The target was tRNA 2-thiouridine synthesizing protein C, with the sequence: MKSVLVILSQANLTSLQINESLSATMVLATFGSPVKVLLKDAALSLLQNDLSFDQFRQAFKVASNMVESFEFYDLSPILIECKNQQHPLVQKTEQEIEFVQLNAEFIQSFDHVLYW

The starting design was a 69-residue minibinder: SPPTKAEQAAMVEKVRAGPNDLTPEEEDLAVAVLAIYMKDYFYGPDAPVTPEETERLYARARQILRLLQ

The predicted pose of the binder on its target:
Amino acid sequence: MKSVLVILSQANLTSLQINESLSATMVLATFGSPVKVLLKDAALSLLQNDLSFDQFRQAFKVASNMVESFEFYDLSPILIECKNQQHPLVQKTEQEIEFVQLNAEFIQSFDHVLYW
Amino acid sequence: SPPTKAEQAAMVEKVRAGPNDLTPEEEDLAVAVLAIYMKDYFYGPDAPVTPEETERLYARARQILRLLQ
Repeated sequence: MKSVLVILSQANLTSLQINESLSATMVLATFGSPVKVLLKDAALSLLQNDLSFDQFRQAFKVASNMVESFEFYDLSPILIECKNQQHPLVQKTEQEIEFVQLNAEFIQSFDHVLYW
Repeated sequence: SPPTKAEQAAMVEKVRAGPNDLTPEEEDLAVAVLAIYMKDYFYGPDAPVTPEETERLYARARQILRLLQ
């Protein structure tokens, strides 16, 4: 199987695009691709896990719940750039995190890189 | 007619086992199964979807199938 890096940097959380991207990522993993997910910029908000029960049922808030399920889809650990190690949501998360340098050598180590 | 749960599981296992020499009929089934998984993750299994949403799911499913090659 070809290895895949999915980079998520969405700034627009009112859009359903991030939910579609996460669904596609989970499908790639479900069908056996070796997938790594890197969160950066606005997508770091996906590490937030204190959603209310009413918010759990809304389509826009489902995205952070999808991220919480990554360990069951072979999408753990979540990749974070070293420069974001001190970000409050990175410090607070219960998700397994691996810190990386997002440089040309790292990117070139994957067969496919997707900016979703 | 939509694939049964058993047909969906069989297609998942076939793709995971690779390499994938799918026939055109198997490619059509794989796209349909991928779209079902995406719909279920994004909307839930019972949610109605518009024709426009359906086209978007199938377009993304075709993209995913090409990546799984």

The site centered on a target helix running from polar N19, E20 and S23 to nonpolar A24, M26, V27, L28 and F31, with target M1, Y73, H112, L114 and W116 nearby. Binder helix 1 met the nonpolar end, while helices 2 and 3 lay along the site. All structures and binding outcomes reported here were computed, and none was measured. Each candidate was compared with the parent sequence, the best design up to that point.

V15P replaced a helix 1 valine that rested against target F31. Per the model, it probably lowered affinity sharply. No reliable binding geometry emerged, plausibly because proline, lacking a backbone amide hydrogen, disrupted the helix.

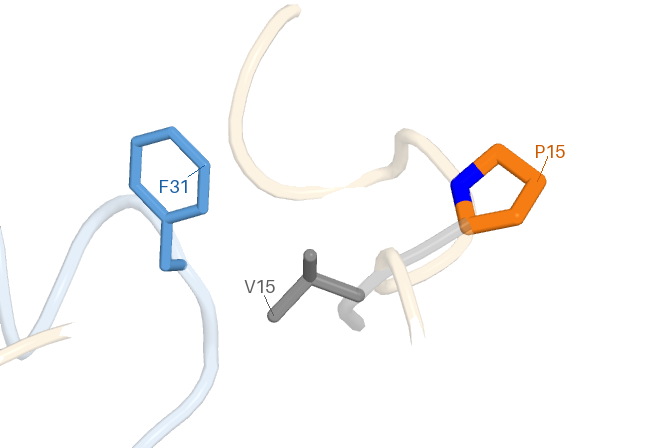
V15P is overlaid on the parent pose beside target F31, with the old side chain gray, the new one orange and target residues blue. Only one of the repeated predictions is pictured each time, with dashes for its possible hydrogen bonds; only those that persist from model to model count as bonds in the text.

F42Y added a hydroxyl to a helix 2 ring that touched target L16 and N19. According to the prediction, the candidate was worse at holding the target. The tyrosine kept both contacts, reached target E20 and hydrogen-bonded to the target backbone at S15 and L16. Those bonds may not have repaid the cost of stripping water from the hydroxyl.

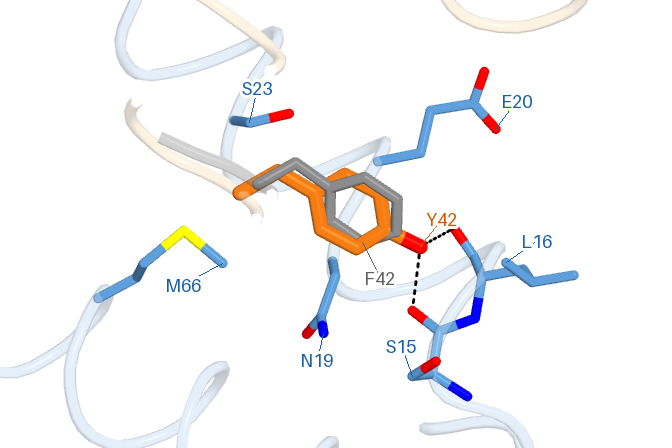
F42Y is shown with target S15, L16, N19 and E20.

L68N altered a helix 3 leucine nestled among target M1, L28 and F31. With it introduced, predicted affinity fell steeply. The asparagine reached only F31, the binder shifted, and binder Y37 lost target T30 and F31. A short polar amide probably suited this nonpolar patch poorly.

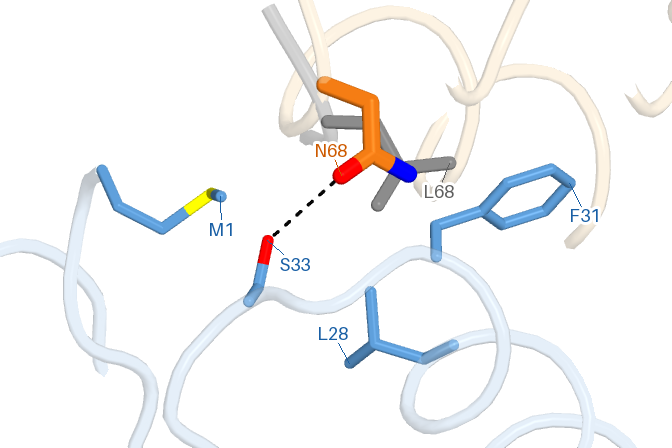
L68N is shown with target M1, L28 and F31.

R16Q+R60L removed two arginines. R16, in helix 1, had hydrogen-bonded to the backbone of target T30 and touched F31 and G32; R60, in helix 3, had formed a salt bridge with target E20 and touched A24. The modelled effect was unfavorable for binding. Binder Q16 retained only F31, while L60 lay against target E20, A24 and W116. Losing either polar interaction could have been responsible.

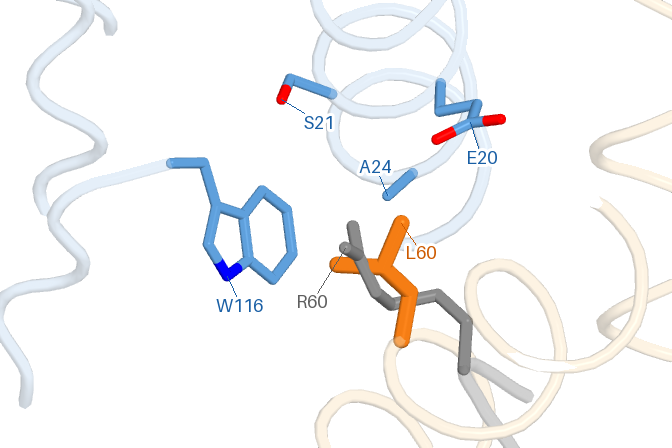
R60L is shown with target E20, A24 and W116.

Y41F+L68I changed a helix 2 tyrosine that touched target S23, M26, V27 and Y73 and hydrogen-bonded to T30, along with the leucine beside target M1, L28 and F31. Following these mutations, the binder was predicted to bind more weakly. Its F41 kept the ring contacts without the hydrogen bond, and I68 met only F31. Either loss may have mattered.

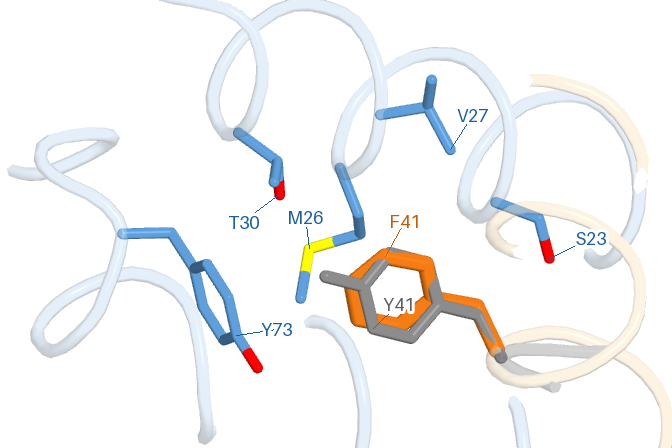
Y41F is shown with target S23, M26, V27, T30 and Y73.

L68F put an aromatic ring in place of the leucine contacting target M1, L28 and F31. This weakened computed affinity greatly. The ring touched only F31, and binder R16 lost its hydrogen bond to target T30. Hydrophobicity alone seemed insufficient at a position where leucine's shape fitted.

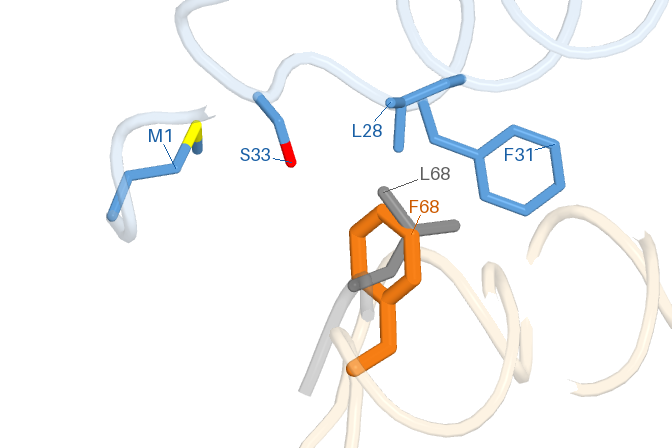
L68F is shown with target M1, L28 and F31.

R16P+R60H replaced the arginines that engaged the target's T30 backbone and E20 carboxylate. Per the model, affinity probably dropped by a wide margin. The binder could not be placed with confidence. Proline may have distorted helix 1, and a mostly neutral histidine would be a poor salt-bridge partner, but the two effects were not separated.

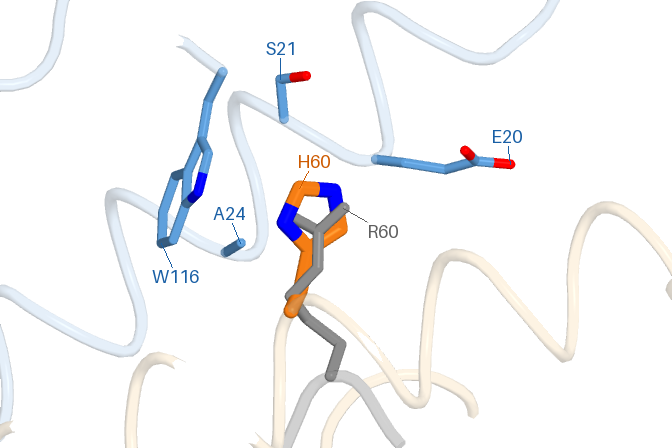
R60H is shown with target E20, S21, A24 and W116.

L34M+Y37V changed two helix 2 residues bordering target F31, with the tyrosine also touching target T30. According to the prediction, the candidate held the target less well. Binder M34 touched target V27 and F31, V37 reached only V27, and binder Y41 lost its hydrogen bond to T30 while gaining one to target Y73. Removal of the large ring may have loosened local packing.

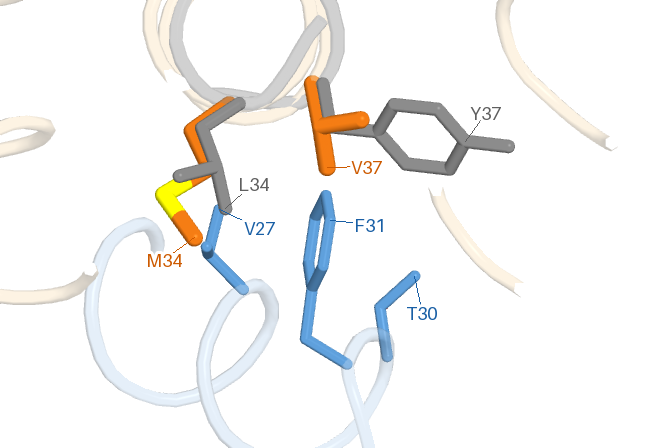
L34M+Y37V is shown with target V27, T30 and F31.

L68R introduced a charge where leucine had met target M1, L28 and F31. With arginine there, modelled affinity fell markedly. Only the M1 contact survived, and binder Y37 lost target T30 and F31. Like every other replacement at binder position 68, arginine failed to reach target L28, suggesting that a close fit to this patch mattered.

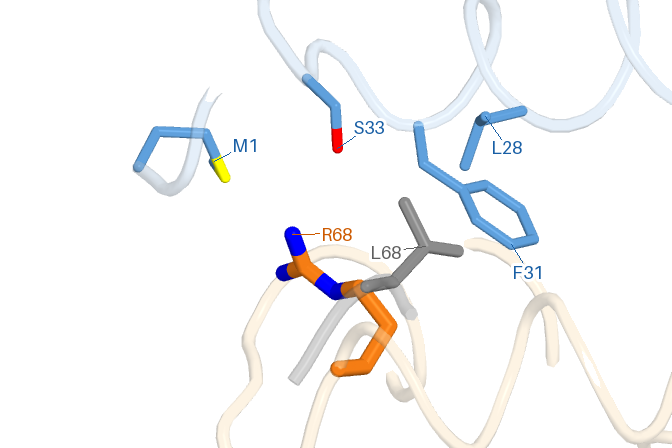
L68R is shown with target M1, L28 and F31.

Y41L+F42Q replaced neighboring helix 2 aromatics, the first contacting target S23, M26, V27, T30 and Y73, the second target L16 and N19. The predicted effect was favorable for binding, and the candidate became the parent sequence. Binder L41 kept S23 and M26, while Q42 lay against target N19, E20 and S23 and hydrogen-bonded to the serine. An amide plausibly suited this polar end of the helix, although neither mutation was tested alone.

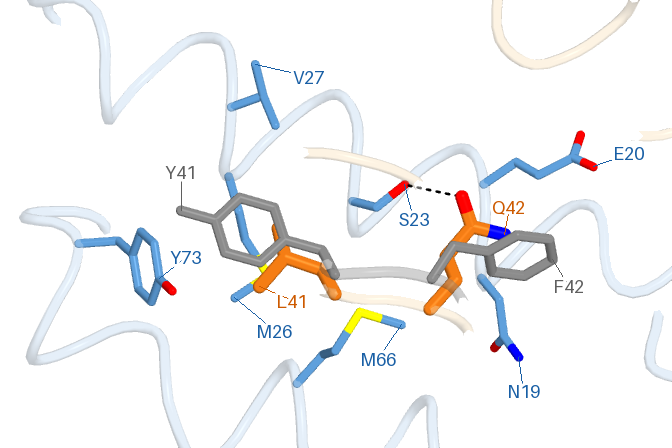
Y41L+F42Q is shown with target N19, E20, S23, M26, V27 and Y73.

L34K+R56Q altered a leucine that now touched target V27 and F31 and a helix 3 arginine salt-bridged to target E20. Following these mutations, the binder was expected to bind far more weakly. The model found no dependable arrangement for the complex. Placing a charge against nonpolar residues and removing a charge pair were both plausible causes.

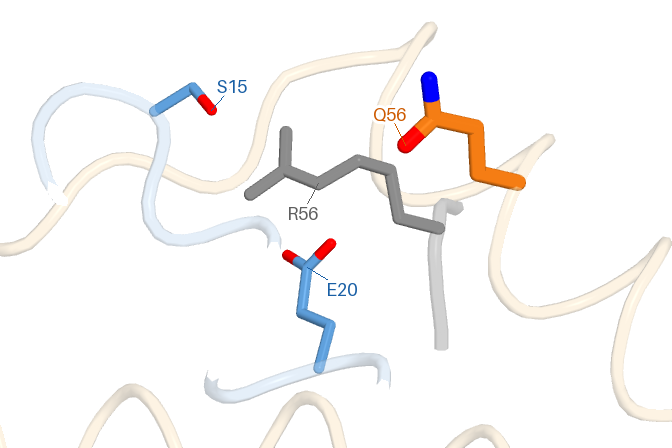
R56Q is shown with target S15 and E20.

Y37A+R60K replaced a tyrosine lying against target V27 and F31 and an arginine that, in this parent, hydrogen-bonded to target S21. The pair left predicted affinity about as it was and was not carried forward. Binder A37 kept V27, and K60 touched target A24 and W116. Neither original side chain appeared essential here, although opposing effects could have cancelled.

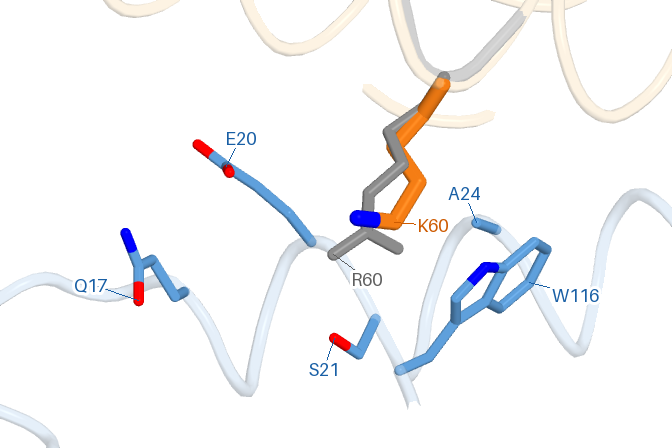
R60K is shown with target E20, S21, A24 and W116.

L34M alone exchanged the leucine beside target V27 and F31 for methionine. Per the model, it probably boosted affinity, and the candidate became the parent sequence, retaining Y41L+F42Q. Methionine had the same partners, while binder R16 regained target G32 and binder V33 regained target F31. Its flexible chain may have let these neighbors settle more closely. The earlier decline with L34M+Y37V therefore likely reflected the valine or the different parent.

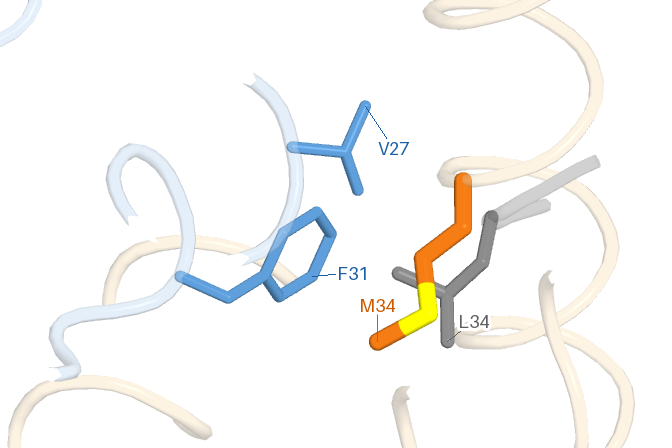
L34M is shown with target V27 and F31.

V15L+Q42H changed the valine on target F31 and the glutamine beside target N19, E20 and S23. According to the prediction, the binder became worse at holding the target. Its L15 still touched F31, but H42 lost S23 and the hydrogen bond, and binder L68 lost target L28. The missing bond or crowding by the larger leucine could have contributed.

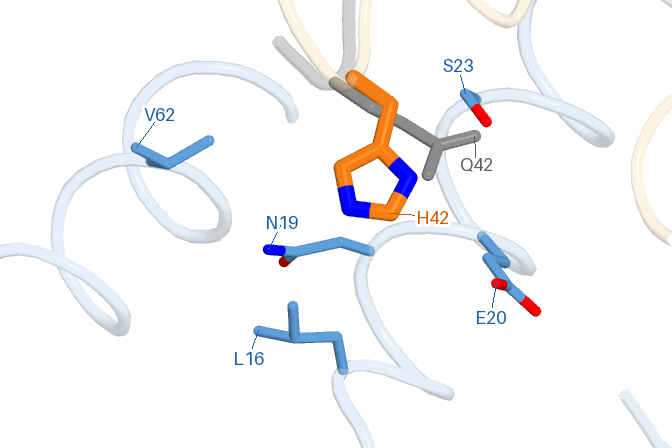
Q42H is shown with target N19, E20 and S23.

L67F enlarged a helix 3 leucine resting on the target's strand residues H112 and L114. With it introduced, computed affinity fell. The ring kept both partners and added target V4 and L28, and binder R16 gained a hydrogen bond to the backbone of target A29. These contacts did not explain the decline.

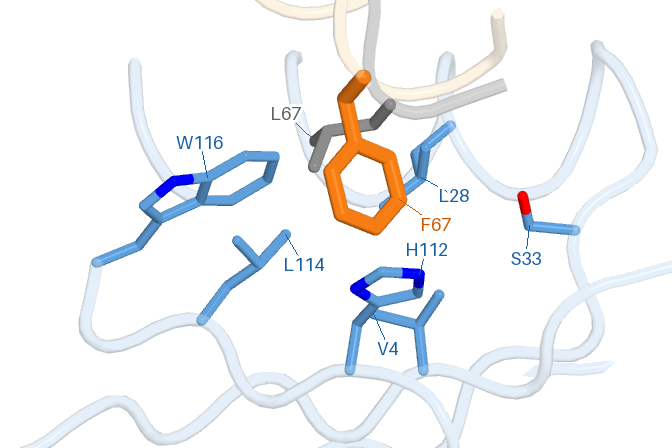
L67F is shown with target V4, L28, H112 and L114.

R16F+I64L replaced the arginine bonded to the target T30 backbone and a helix 3 isoleucine seated on target A24, V27 and L28. The modelled effect was strongly unfavorable for binding. Binder F16 touched only target F31, whereas L64 kept its partners and added target W116. Loss of the backbone hydrogen bond was a plausible cause, though the altered branching at position 64 could not be excluded.

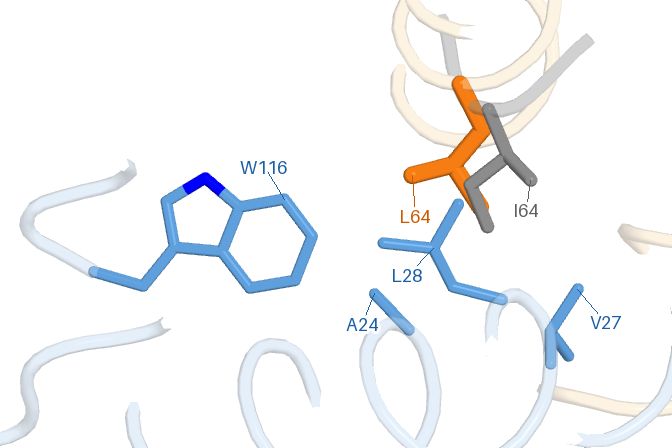
I64L is shown with target A24, V27, L28 and W116.

The best design overall carried L34M+Y41L+F42Q and was predicted to bind far better than the starting design. Its sequence was: SPPTKAEQAAMVEKVRAGPNDLTPEEEDLAVAVMAIYMKDLQYGPDAPVTPEETERLYARARQILRLLQ

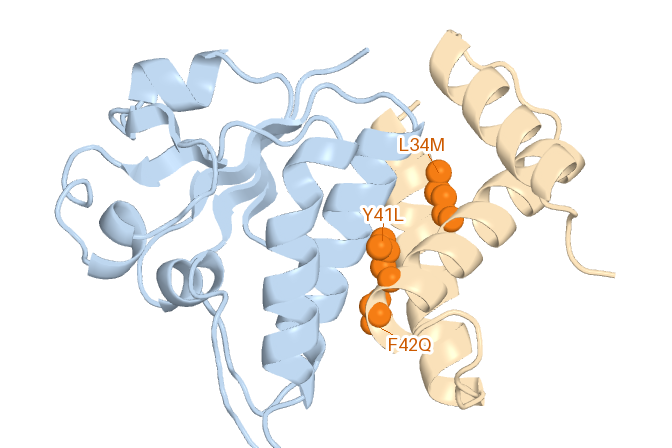
The final complex is shown with the target pale blue, the binder pale orange and the side chains of L34M+Y41L+F42Q as orange spheres.

Taken together, the predictions favored a binder that enclosed target F31 with V12, V15, V33, M34, Y37 and L68, and covered the adjoining nonpolar surface with M38, I64 and L67. Shape mattered on this binder face: methionine was preferred to leucine at 34, leucine to phenylalanine at 67, and leucine to every alternative tried at 68. Toward the polar end, the model favored binder L41 paired with Q42, whose amide hydrogen-bonded to target S23. It also favored designs retaining R16 against the target T30 backbone and R56 against target E20, although these arginines were changed only in double mutants; alanine at 37 with lysine at 60 was tolerated. The predictions argued against proline in helix 1, polar or charged residues facing the nonpolar patch, and larger side chains chosen merely to add contacts.